Designing an antibody against a translation initiation factor

The target is a translation initiation factor from the FCB group of bacteria, possibly a single domain of it: MSKRQSTGEGWSLTTEDFEEPDDEVVSRPPEDQHIRIRKEKRKKGKVVTIVGDVILAKPDMKDLARALRDALGVGGTAREEFIELQGDCQDRARAWLEKNGWRLR

The starting antibody Fv, numbered sequentially along each chain, is: VH: QVQLVQSGAEVKKPGASVKVSCKASGYIFKFSPITWVRQAPGQGLEWMGWIYPIDGKTNYAQRLQGRVTMTTDTSTSTAYMELRSLRSDDTAVYYCARIVRIIARGNIAYLDPWGQGTLVTVSS VL: DIQMTQSPSSLSASVGDRVTITCRASQSISKYLNWYQQKPGKAPKLLISAASILQSGVPSRFSGSGSGTDFTLTISSLQPDDFATYYCQQYNSDPFTFGQGTKLEIK

All structures and binding changes here are computed, not measured, and reflect how a predictive model judges each variant's interface.

What happens when heavy-chain Ile28 is swapped to Arg and Lys57 to Asn? Ile28, in CDR-H1, rests against the target's helical Asp63 and Ala67, while Lys57, in CDR-H2, grazes target Leu13.

Result: The variant is a much poorer predicted binder, and the starting design stays. No reliable pose emerges. A long, charged arginine may fit badly against the helix, but either swap could be responsible.

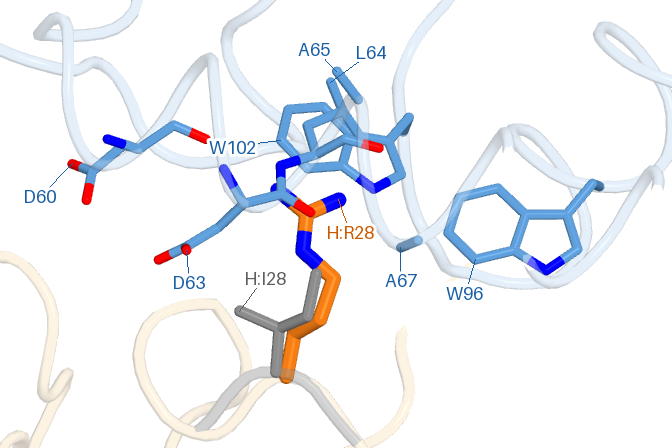
Heavy-chain Ile28 to Arg, overlaid on the earlier pose near target Asp63 and Ala67, with the old side chain gray, the new one orange and target residues blue. Each close-up shows one of several predicted models, with close polar atoms joined by dashes; the text goes by what most predictions agree on, which may be fewer bonds.

How do heavy-chain Asp55 to Asn and Ile99 to Thr fare? Neither Asp55 in CDR-H2 nor Ile99 in CDR-H3 touches the target consistently.

Result: Predicted binding is improved, and both swaps are carried forward. The pose shifts and Asn55 brushes target Pro29, while Thr99 makes no lasting contact. Removing a negative charge near an acidic stretch of the target may help, though the two swaps' effects cannot be separated.

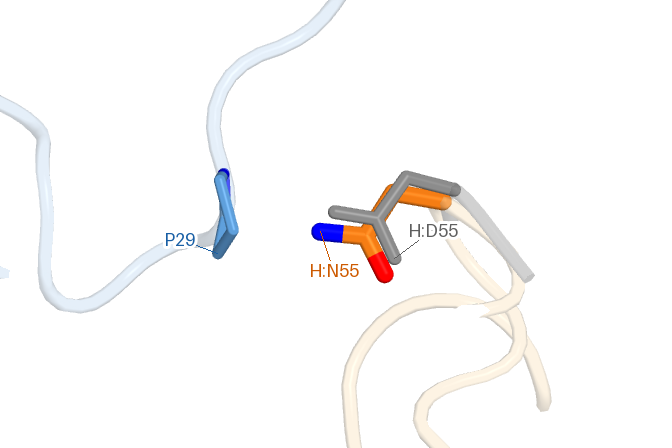
Heavy-chain Asp55 to Asn, beside target Pro29.

What does heavy-chain Ile103 to Pro do? In the best design so far, this CDR-H3 isoleucine lies against target Glu31 and Arg103.

Result: The swap is computed to be favorable and is kept. In a shifted pose, Pro103 retains both contacts and adds target Gly101. Heavy-chain Arg101 now packs against Glu31, while heavy-chain Ile102 eases away from target Lys99. Proline restricts the backbone, so it may hold the loop in a shape that suits this surface.

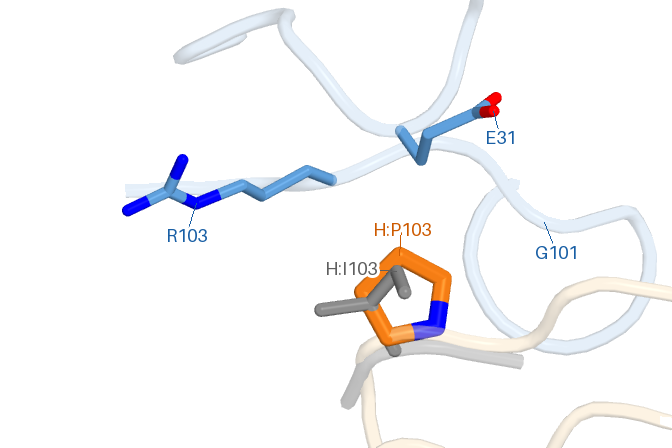
Heavy-chain Ile103 to Pro, with target Glu31, Gly101 and Arg103.

What follows from heavy-chain Lys30 to Asp? This CDR-H1 lysine lies against target Asp60 and forms salt bridges with it and Asp63.

Result: The variant is predicted to bind far worse and is dropped. The model cannot place it with confidence. The swap puts a negative charge beside two others, probably turning attraction into repulsion.

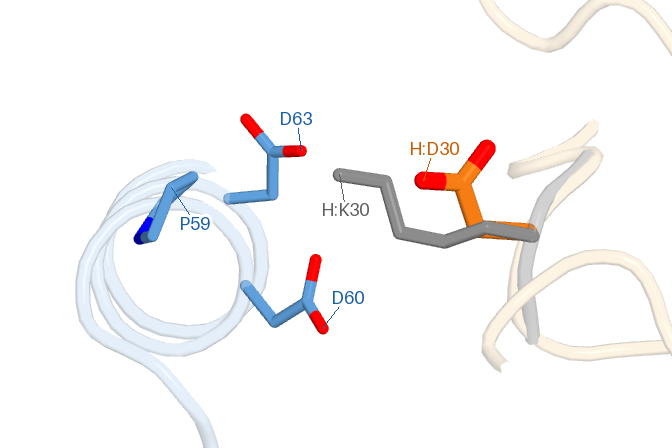
Heavy-chain Lys30 to Asp, overlaid on the earlier pose near target Asp60 and Asp63.

What about heavy-chain Ile54 to Gly? Ile54, in CDR-H2, sits against Ser27 and Pro29 in a target loop.

Result: Predicted binding is sharply reduced, so Ile54 stays. No dependable pose is found. Glycine has no side chain to cover the proline ring, and its flexibility may also loosen CDR-H2.

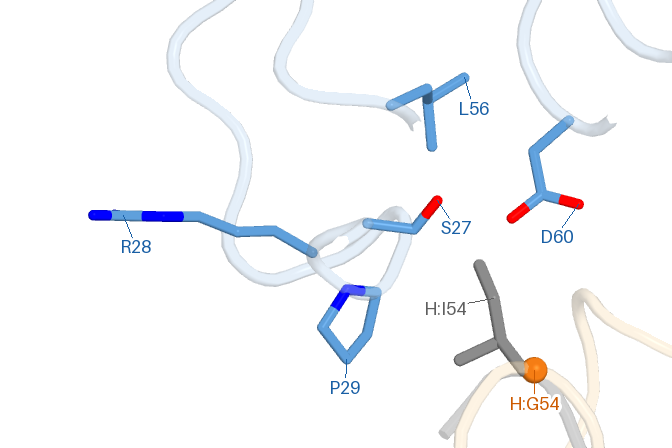
Heavy-chain Ile54 to Gly, overlaid on the earlier pose near target Ser27 and Pro29.

How does the design respond to heavy-chain Tyr52 to Phe? This CDR-H2 tyrosine packs against target Pro29 and Glu31 and hydrogen-bonds to the glutamate.

Result: Predicted binding is essentially unchanged, and the swap is not adopted. Phe52 lies against Pro29 and Pro30, the hydrogen bond is gone, and heavy-chain Arg101 stops packing against Glu31. The hydroxyl seems dispensable, perhaps because the ring's contact with the prolines compensates.

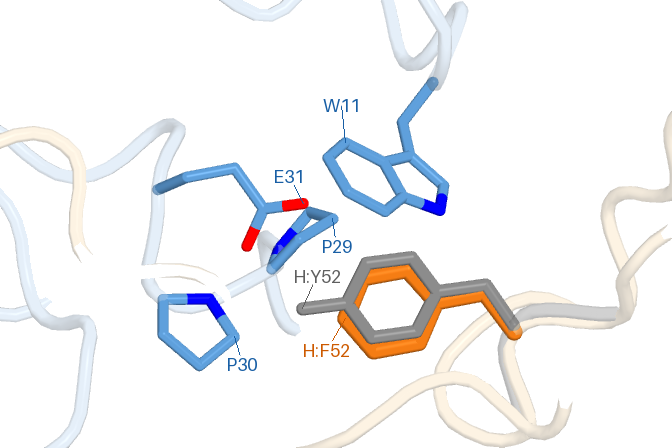
Heavy-chain Tyr52 to Phe, overlaid in the variant's pose with target Pro29, Pro30 and Glu31.

What comes of heavy-chain Phe31 to Tyr together with Ile102 to Trp? Phe31, in CDR-H1, nestles among target Pro30, Asp60, Leu64 and Trp102. Ile102, in CDR-H3, only skims target Glu98, Lys99 and Gly101.

Result: The pair is computed to be strongly unfavorable and is discarded. Its pose is uncertain. A hydroxyl may be unwelcome in the largely nonpolar pocket around Phe31, or the new tryptophan may crowd the interface.

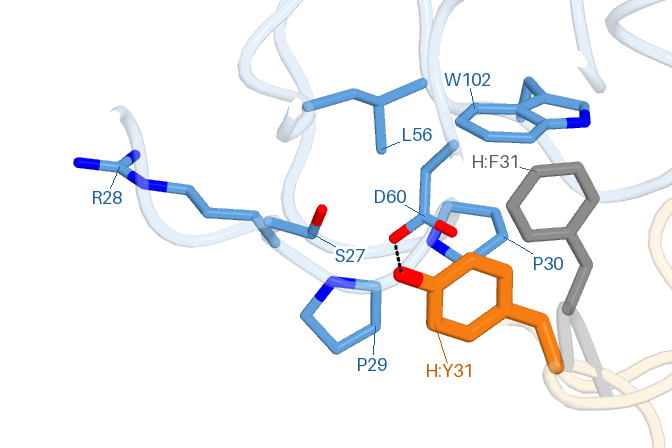
Heavy-chain Phe31 to Tyr, with target Pro30, Leu56, Asp60 and Trp102.

What is the effect of heavy-chain Ile102 to Val with Ala104 to Pro? Ile102 lightly touches target Glu98, Lys99 and Gly101, and Ala104, also in CDR-H3, rests on Glu98.

Result: This is a poorer predicted binder, and neither swap is kept. The pose shifts, leaving Val102 just grazing Glu98 and Pro104 without a steady partner. Heavy-chain Pro103 loses its packing against Glu31, although heavy-chain Ile28 gains target Ala67. Consecutive prolines may bend the loop unhelpfully, and the shorter valine could also contribute.

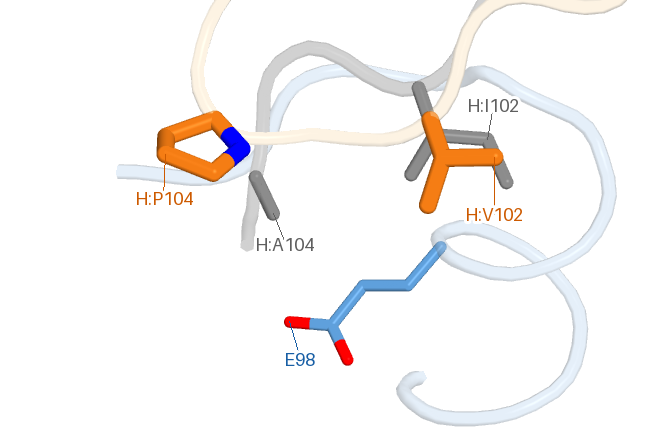
Heavy-chain Ile102 to Val and Ala104 to Pro, overlaid in the variant's pose with target Glu98.

How do heavy-chain Lys30 to Tyr and Arg101 to Lys turn out? Lys30 pairs with target Asp60 and Asp63, while Arg101, in CDR-H3, lies against target Glu31 and forms a salt bridge with it.

Result: The variant is predicted to bind much worse and is set aside. It yields no trustworthy pose. Losing the positive charge at position 30 is a plausible cause, consistent with the aspartate swap there, but Lys101 may share the blame.

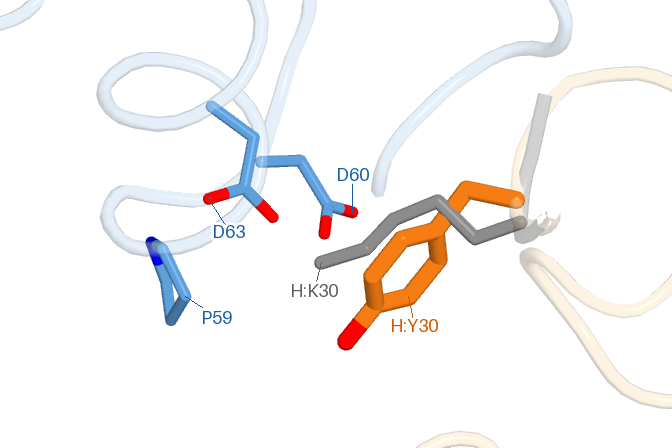
Heavy-chain Lys30 to Tyr, overlaid on the earlier pose near target Asp60 and Asp63.

What if heavy-chain Phe31 to Lys accompanies Tyr52 to Phe? Phe31 contacts target Pro30, Asp60, Leu64 and Trp102, and Tyr52 contacts Pro29 and Glu31.

Result: Predicted binding is greatly reduced, and the best design so far stands. No pose is well supported. Since Phe52 alone made little difference, Lys31 is the likely cause: it trades an aromatic ring for a charge in a mostly nonpolar pocket.

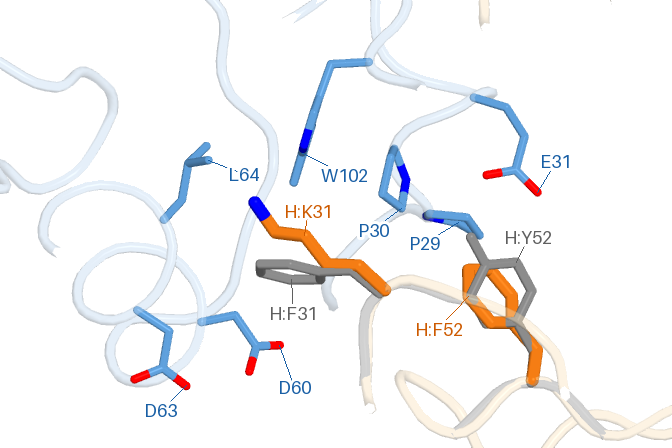
Heavy-chain Phe31 to Lys and Tyr52 to Phe, overlaid on the earlier pose near target Pro29, Pro30, Glu31, Leu64 and Trp102.

What happens with heavy-chain Arg101 to Asn? The arginine packs against target Glu31 and pairs with its charge.

Result: The variant is a better predicted binder, and Asn101 is carried forward. It still lies against Glu31, with a hydrogen bond replacing the salt bridge. A short amide may meet the glutamate with less strain or less loss of flexibility than a long arginine.

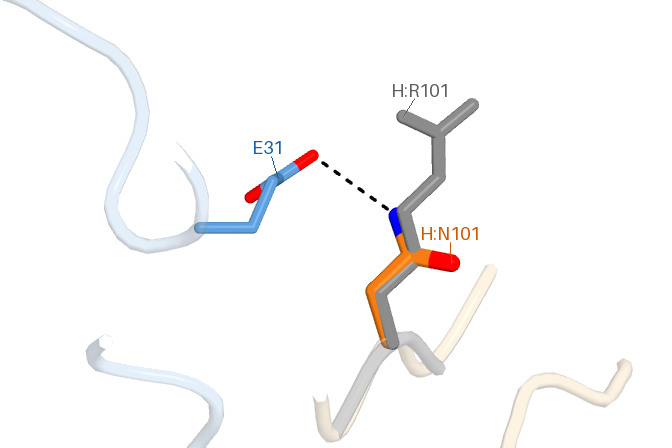
Heavy-chain Arg101 to Asn, beside target Glu31.

How does heavy-chain Phe31 to His fare? In the best design so far, Phe31 touches target Pro30, Leu56, Asp60, Asp63, Leu64 and Trp102.

Result: The swap is computed to be highly unfavorable, so Phe31 remains. The model settles on no clear pose. Histidine is aromatic but smaller and more polar, probably a poor match for the leucines and tryptophan.

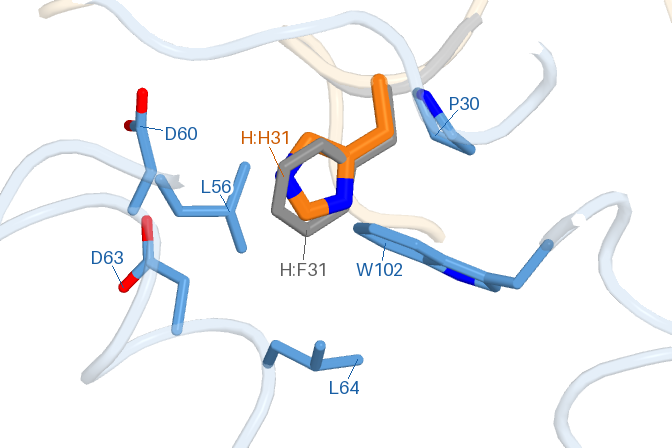
Heavy-chain Phe31 to His, overlaid on the earlier pose near target Pro30, Leu56, Leu64 and Trp102.

What do heavy-chain Phe31 to Leu and Pro103 to Ala do together? Phe31 occupies that same pocket, and Pro103 meets target Glu31, Gly101 and Arg103.

Result: The variant is predicted to bind far worse and is not kept. It adopts a different pose, with Leu31 packing only against Pro30 and Ala103 only against Glu31. Leucine may underfill the pocket and alanine may relax the loop, but their shares are unknown.

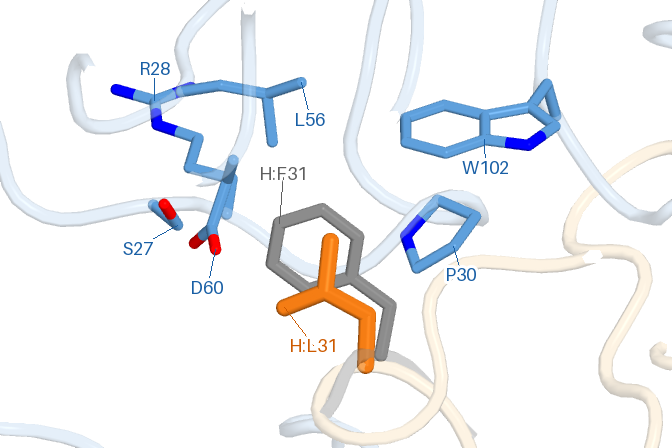
Heavy-chain Phe31 to Leu, overlaid in the variant's pose with target Pro30, Leu56, Asp60 and Trp102.

What about heavy-chain Asn101 to Val with Pro103 to Ile? Asn101 hydrogen-bonds to target Glu31, and Pro103 rests against Glu31, Gly101 and Arg103.

Result: Predicted binding is reduced, and both swaps are dropped. In a shifted pose, Val101 touches Glu31 and target Trp11 without the hydrogen bond, and Ile103 misses Gly101. Heavy-chain Asn107 and Ala109 also reach Trp11 and heavy-chain Tyr52 reaches target Leu13, while heavy-chain Ile28 leaves target Asp63. These added contacts apparently do not offset losing the amide and the proline.

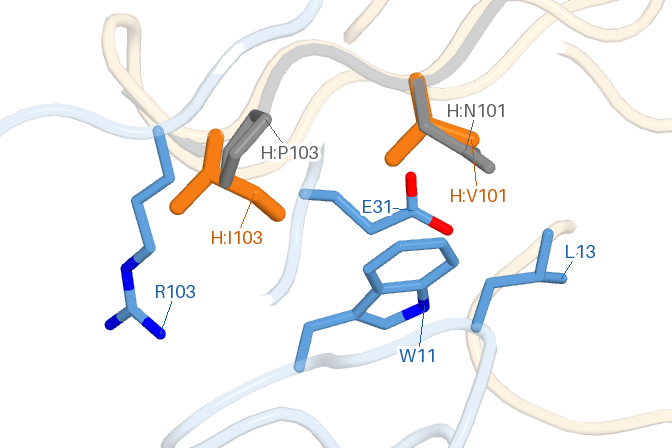
Heavy-chain Asn101 to Val and Pro103 to Ile, overlaid in the variant's pose with target Trp11, Leu13, Glu31 and Arg103.

What follows from heavy-chain Phe31 to Trp? The phenylalanine sits among target Pro30, Leu56, Asp60, Asp63, Leu64 and Trp102.

Result: This is a much poorer predicted binder, and Phe31 is retained. The pose shifts, and Trp31 keeps the other contacts but loses Leu56 and Asp60. Its double ring may be too large to seat in the same way.

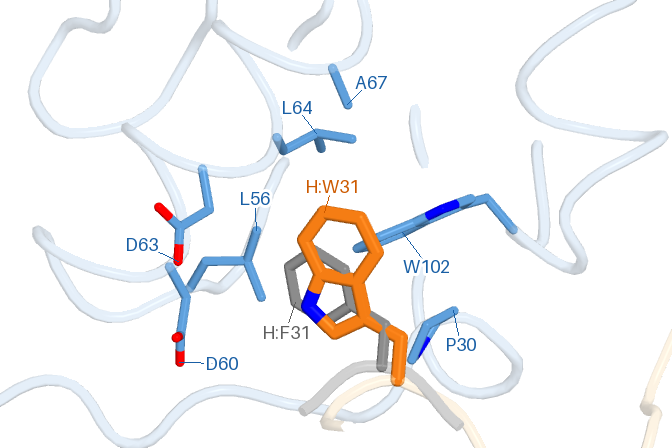
Heavy-chain Phe31 to Trp, with target Pro30, Leu56, Asp60, Asp63, Leu64 and Trp102.

How do heavy-chain Lys30 to Arg and Val100 to Arg turn out? Lys30 forms a salt bridge with target Asp60, while Val100, in CDR-H3, has no consistent target contact.

Result: The variant is predicted to bind better, and both swaps are kept. Arg30 preserves the packing and salt bridge with Asp60, and Arg100 adds a hydrogen bond to the backbone of target Lys99. That new bond may explain the gain, but neither swap is tested alone.

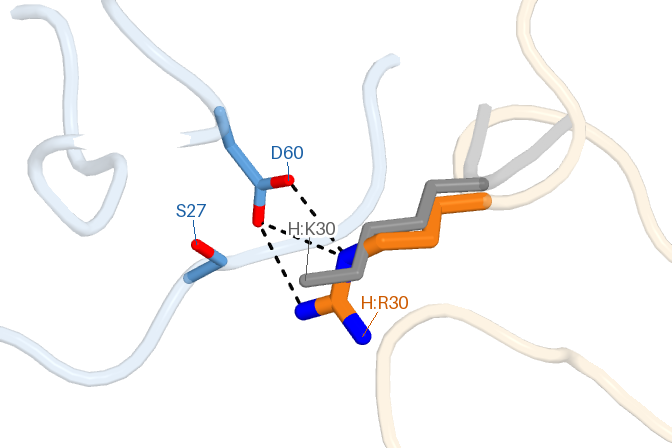
Heavy-chain Lys30 to Arg, with target Ser27 and Asp60.

This variant is the best overall, with a confidently modelled interface and far better predicted binding than the start. It carries heavy-chain Arg30, Asn55, Thr99, Arg100, Asn101 and Pro103, and the light chain is unchanged: VH: QVQLVQSGAEVKKPGASVKVSCKASGYIFRFSPITWVRQAPGQGLEWMGWIYPINGKTNYAQRLQGRVTMTTDTSTSTAYMELRSLRSDDTAVYYCARTRNIPARGNIAYLDPWGQGTLVTVSS VL: DIQMTQSPSSLSASVGDRVTITCRASQSISKYLNWYQQKPGKAPKLLISAASILQSGVPSRFSGSGSGTDFTLTISSLQPDDFATYYCQQYNSDPFTFGQGTKLEIK

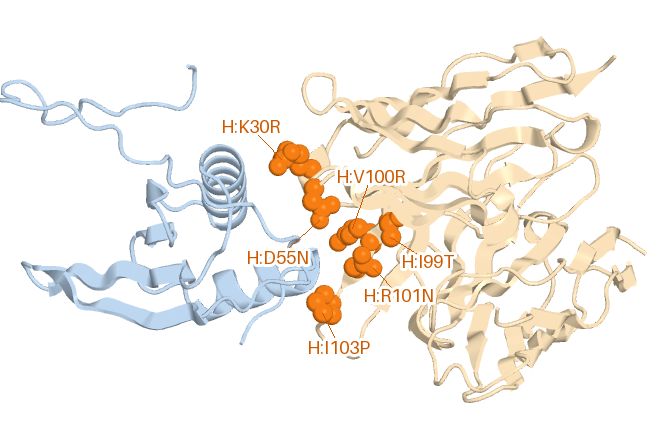
The final complex, with the target pale blue, the binder pale orange and side chains that differ from the start as orange spheres.

The predictions favor an interface carried by the three heavy-chain CDRs. In CDR-H1, they favor Phe31 in the pocket lined by target Pro30, Leu56, Leu64 and Trp102, and lysine or arginine at position 30 facing target Asp60. In CDR-H2, they favor Ile54 and an aromatic ring at position 52 against target Pro29. In CDR-H3, they favor a short, polar Asn101 for target Glu31 and a rigid Pro103 against target Glu31, Gly101 and Arg103. Heavy-chain Asn55, Thr99 and Arg100 are supported only as parts of paired swaps.

The predictions argue against a negative charge at heavy-chain position 30, glycine at 54, and larger or more polar rings at 31. Less certainly, since these come with other swaps, they also disfavor Arg28, Leu31, Lys31 and Pro104 in the heavy chain.